# Designing a minibinder for a Saliphagus universal stress protein

The target is a universal stress protein from Saliphagus, or possibly one domain of it.

Target sequence: MRILLAYDGSPAAETALGLAISRYGDDELVALYVAEVDPTTYDASAFGGGTDDVPDSDEAEAVLEEARERAVQEGYELETAVEQGSPSDVIAEYADEHGFDQIVMGTHGRQSISEVIVGSTAEQVVRNSPVPVLTVR

Starting minibinder: RPYFSDFFKYYLFTPNGRYSAGIDEDRGIITIFDEDGNEEEFEYDPDNEDAIDVAERLLEEKVQ

The predicted pose of the binder on its target:
């Protein structure tokens, strides 16, 4: 199977990564970081020159490198991807466009410090996903 | 509407969230929710069965 892991570096996303490696380690696992687009991020501030990367590329690489390092510790070579846009829309669309069979994700993101709050991203992904979604707290 | 609660560590959702399975590995119980919030509990043996595999089977039966 091809399994898409939505990964933003939150505690819930790290738990989801561990579960995904443990359960789907014989499958193709791809961790996706979605960089939210902000008009100010794409304006003249990118003027400092010559970067070929998407906005927030340093943050995306740092987050995904942490995921890859965790995966190496567990004996797995994790594929990673970066996309731009609204996380809830992009996650569901990416899974469909690239032929993923399932999404794995945390129930809350980096901004939530409450374990009891389900984030709007997870709710929207579940509502719009063309494939099964496994959520982890 | 997808049904969530904070009582379960894992949820497995069918496409578009019409059904979900809340997994309680400690009690060996999987609770199936529909989009109206109706619930049905199923026992499984956590020593002999994988909770996510059981949840997948139960959800497949609902989606027929």

Everything said here about structure and binding comes from prediction, and nothing has been measured.

## The loop at binder position 15

What happens when the binder's loop proline becomes glutamine, in P15Q? The modelled interaction gets weaker. Pro15 rests against the target's Pro130, Val131 and Pro132, whereas Gln15 keeps only Pro130. A compact, nonpolar ring probably suits this patch better than a flexible amide. Binder Phe4 picks up target Thr135, but the starting design remains the baseline, the best design so far.

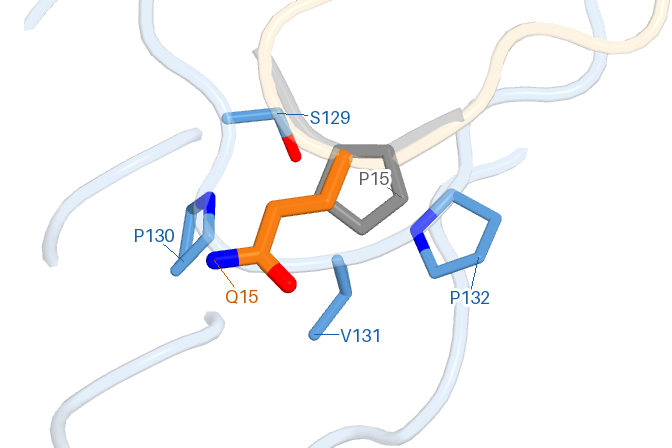
P15Q beside target Ser129, Pro130, Val131 and Pro132, with the old side chain gray, the new one orange and the target's residues blue. Each close-up shows one of several predicted models, with close polar atoms joined by dashes; the text counts only contacts that most of the models share.

## The binder's periphery

Does it matter if S5P stiffens the binder's opening loop? The edit is predicted to be neutral. Neither serine nor proline holds a steady contact here. Binder Tyr11 gains a backbone hydrogen bond to target Thr135, while binder Pro2 leaves target Val126 and Arg127, and binder Phe4 leaves Val126. These shifts may cancel.

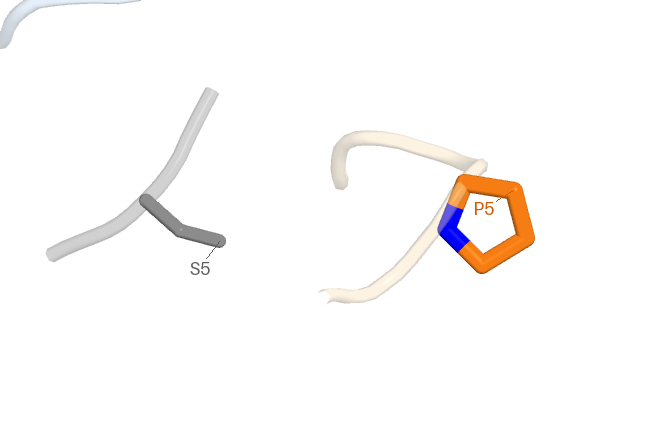
S5P, with the old binder laid onto the new pose and no target residue close enough to draw.

What about removing a negative charge from the binder's fourth strand with E39S? The variant ranks about level with the baseline. Neither side chain engages the target consistently, which probably explains the indifference.

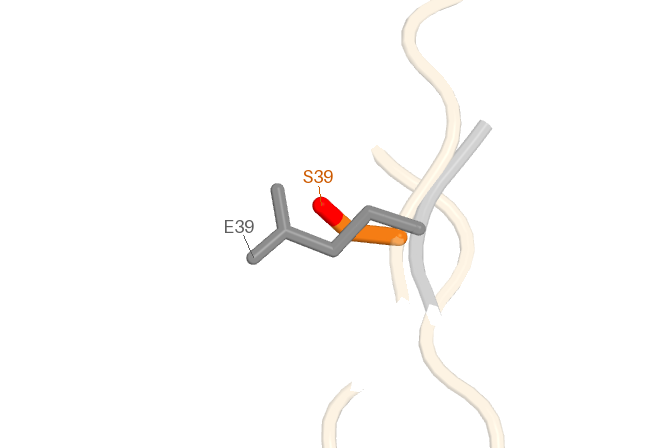
E39S, with no target residue near enough to draw.

And if R18K swaps one positive loop residue for another? The prediction hardly moves. The charge is preserved, and neither residue has a lasting contact with the target.

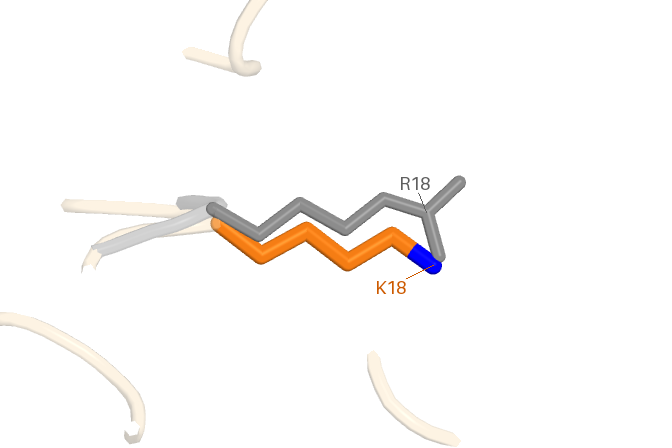
R18K, with no target residue within drawing range.

## The binder's helix and target Arg23

How does a bulky aromatic fare in the binder's first helix, in D53W? It is predicted to be neutral. Asp53 forms a salt bridge with target Arg23, which tryptophan only grazes. Binder Asp50 and Glu56 also pair with that arginine, so the bridge from position 53 may be redundant.

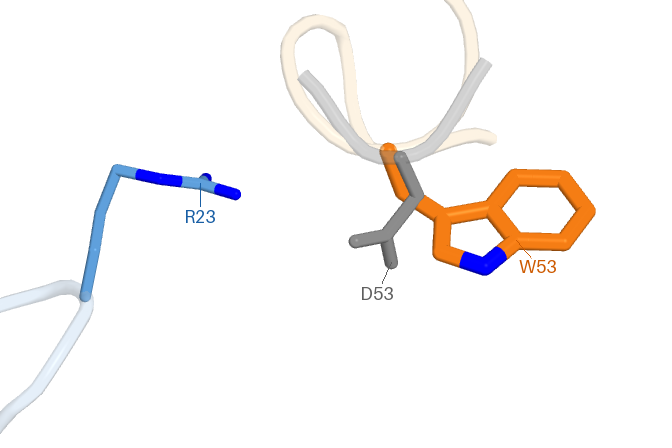
D53W beside target Arg23.

What does E56Y do, one helical turn along? There is no clear predicted gain or loss. Glu56's salt bridge to target Arg23 goes, but tyrosine lies against target Gln102 and Pro132 and hydrogen-bonds to Gln102. Binder Phe4 also loses target Val126. The new contacts seem to make up for the old.

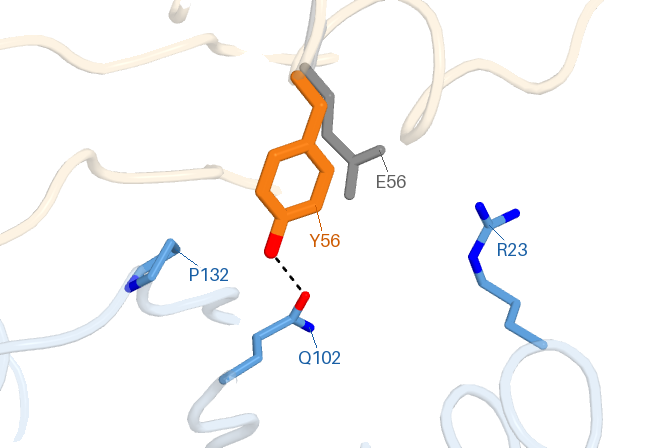
E56Y with target Arg23, Gln102 and Pro132.

Would an uncharged amide, D53Q, change the picture? This variant also ranks alongside the baseline. Glutamine gives up the salt bridge and merely brushes target Arg23. With two such different replacements tolerated, binder position 53 appears not to need its charge.

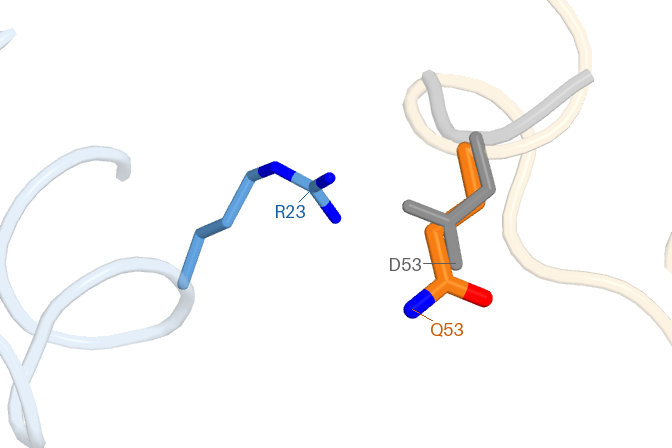
D53Q next to target Arg23.

What if binder position 56 gets a ring without a hydroxyl, in E56F? The modelled interaction stays about as strong. Phenylalanine trades the Arg23 salt bridge for contact with target Gln102 and Pro132, and binder Phe4 again loses target Val126. Since it does as well as tyrosine, the hydrogen bond seems to add little. The starting design is still the baseline.

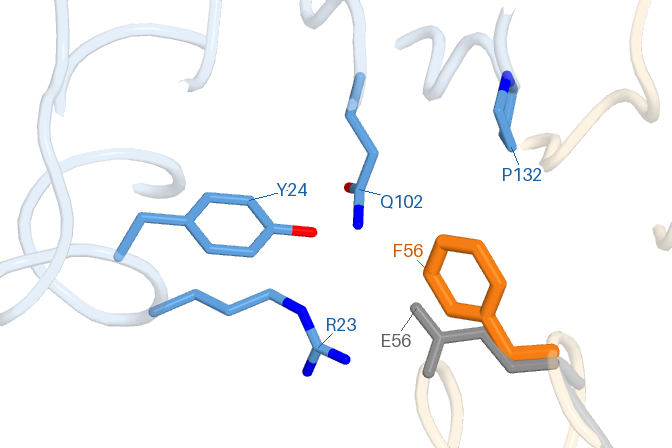
E56F with target Arg23, Tyr24, Gln102 and Pro132.

## The binder's N-terminus

Can an edit to the very first residue, R1P, make a difference? Yes, it is predicted to be beneficial. Arg1 has no steady target contact, while Pro1 lightly touches target Arg127 and binder Pro2 lets go of it. That small exchange hardly explains the result, although removing a positive side chain near a target arginine may ease repulsion. R1P joins the baseline.

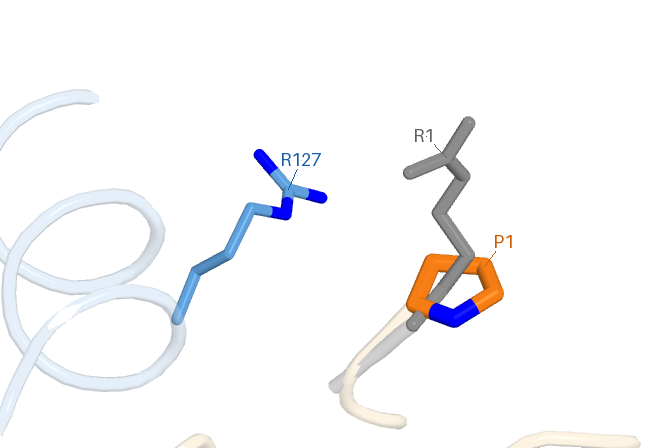
R1P near target Arg127.

## Around target Arg23 and the 130–134 stretch

What comes of lengthening an acidic side chain in a binder loop with D50E? The variant ranks about the same as the new baseline. Glutamate keeps aspartate's salt bridge to target Arg23, so either length appears to serve.

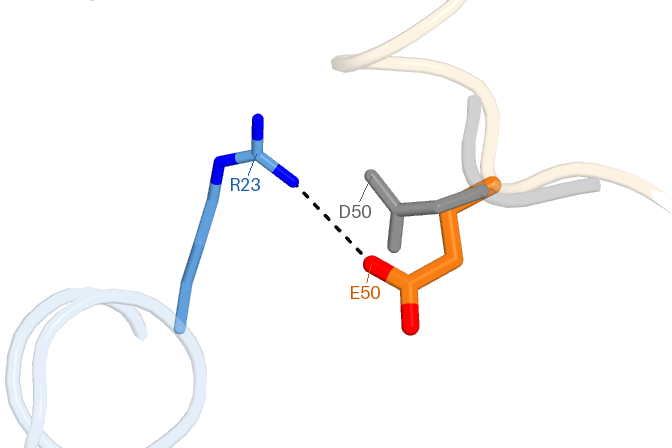
D50E beside target Arg23.

Can another nonpolar residue stand in for proline, as in P15I? The result is a predicted loss. Isoleucine keeps target Pro130 and Val131 but misses Pro132, and binder Asn16 loses its backbone hydrogen bond to target Ser129. Nonpolar character alone seems insufficient, perhaps because proline also sets the loop's shape.

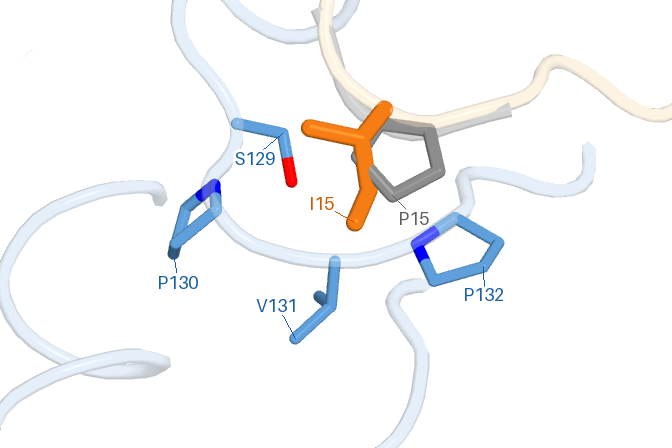
P15I with target Ser129, Pro130, Val131 and Pro132.

How does a larger hydrophobic residue do on the binder's first strand, in L12F? It is inferior by the score. Leu12 sits against target Leu134, and phenylalanine keeps that contact while adding target Gln102 and Pro132. The contacts alone do not explain the loss, though the rigid ring may fit less comfortably. Touching more of the target does not guarantee a higher rank.

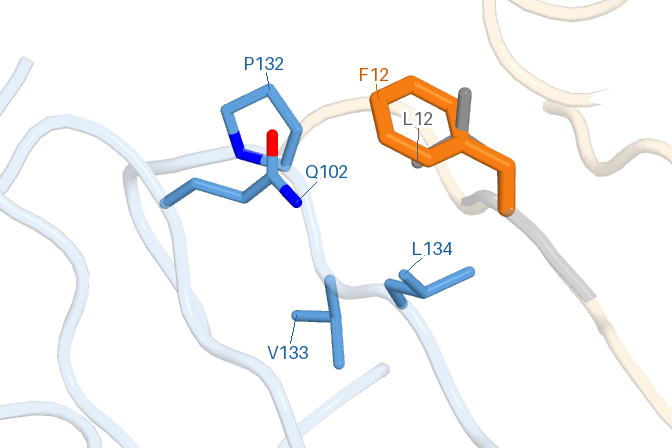
L12F with target Gln102, Pro132, Val133 and Leu134.

And a charge at the same position, L12E? The modelled interaction gets far weaker. The binder adopts a different pose, in which Glu12 makes a backbone hydrogen bond to target Thr135 and the contact with Leu134 is gone. A carboxylate is probably costly to bury against leucine. Together, the two variants suggest that both size and nonpolar character matter here.

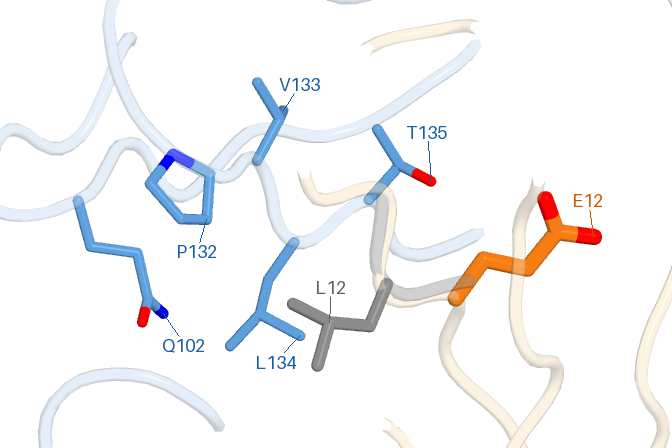
L12E with target Gln102, Pro132, Val133, Leu134 and Thr135.

What about a small residue in the binder's loop, P15S? It is predicted to be deleterious. Serine retains target Pro130 and Val131 but not Pro132. Glutamine, isoleucine and serine all lose Pro132 and all rank lower, which points to proline's particular fit against this stretch.

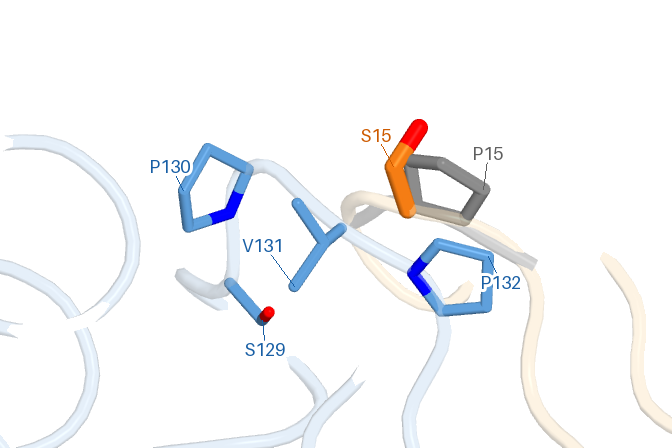
P15S with target Ser129, Pro130, Val131 and Pro132.

How does a nonaromatic hydrophobic residue fare in the helix, with E56L? The variant ranks lower. Leucine gives up the salt bridge to target Arg23 and touches only Pro132. Unlike tyrosine and phenylalanine, it does not reach target Gln102, so it may offer too little in exchange. The baseline still carries R1P alone.

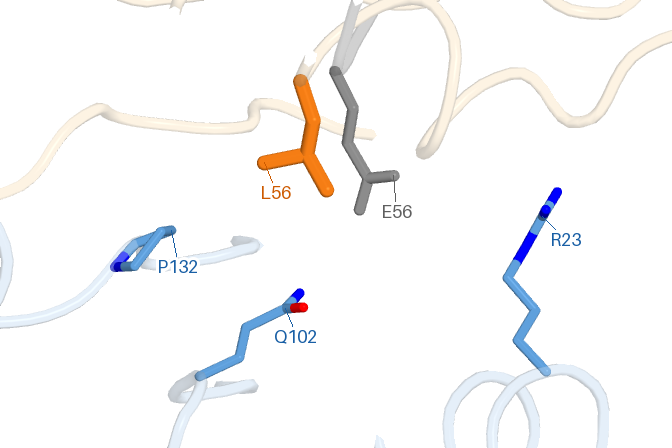
E56L with target Arg23, Gln102 and Pro132.

## The binder's strand near target Val136

What follows when Y10K replaces an aromatic ring on the first strand with a flexible, positive side chain? The modelled interaction gets stronger. Tyr10 contacts target Leu19 and Val136, while Lys10 keeps only Val136, presumably through its hydrocarbon stem. Elsewhere, binder Lys9 now lies against target Arg137 and binder Pro1 settles against target Arg127. The predicted gain may come from these adjustments rather than from the lysine's own contact. Y10K is carried forward.

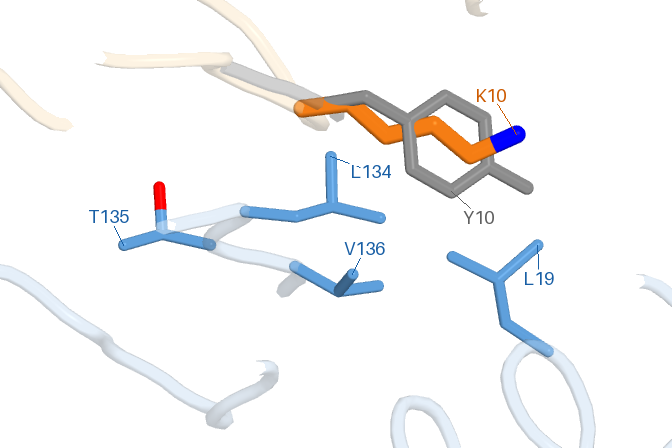
Y10K with target Leu19, Leu134, Thr135 and Val136.

## The whole interface

The best design is R1P+Y10K, which ranks far higher than the start and has a confidently predicted interface.

Final sequence: PPYFSDFFKKYLFTPNGRYSAGIDEDRGIITIFDEDGNEEEFEYDPDNEDAIDVAERLLEEKVQ

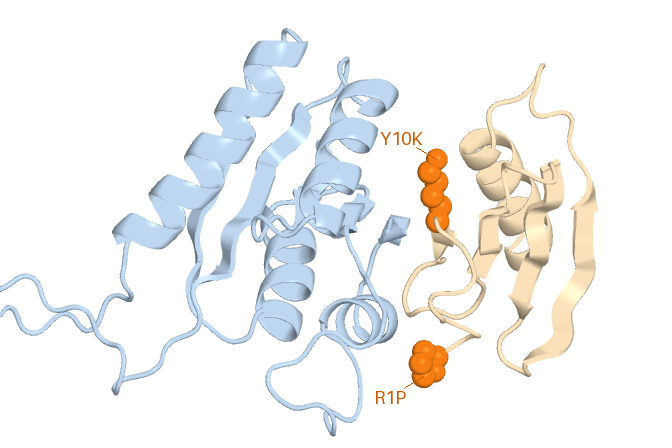
The whole final complex, with the target pale blue, the binder pale orange and the side chains that differ from the start as orange spheres.

So what does this target want from a binder? The predictions favor pairing along its edge strand, with backbone hydrogen bonds from binder Phe13, Tyr11 and Lys9 to target Val133, Thr135 and Arg137. Binder Asn16 and Gly17 extend this backbone bonding to target Ser129 and Val126, and binder residues 6 to 8 hydrogen-bond to target Arg137.

Nonpolar side chains flank that pairing. Binder Phe13 covers target Val126, Val133 and Thr135, binder Phe4 meets target Thr107, Ala122, Glu123 and Thr135, and binder Ile52 meets target Leu19, Arg23 and Leu134. None of those binder positions is varied here, so their importance is inferred from structure alone.

Among the edited binder positions, the predictions favor leucine at 12 against target Leu134, proline at 15 against target Pro130 to Pro132, proline over arginine at 1, and lysine over tyrosine at 10. Around target Arg23, either acid serves at binder position 50, position 53 is permissive, and position 56 accepts glutamate or an aromatic ring that reaches target Gln102. The edits at 5, 18 and 39 make little predicted difference. The models argue against replacing Pro15, putting leucine at 56, enlarging Leu12 to phenylalanine and, above all, placing a negative charge at 12.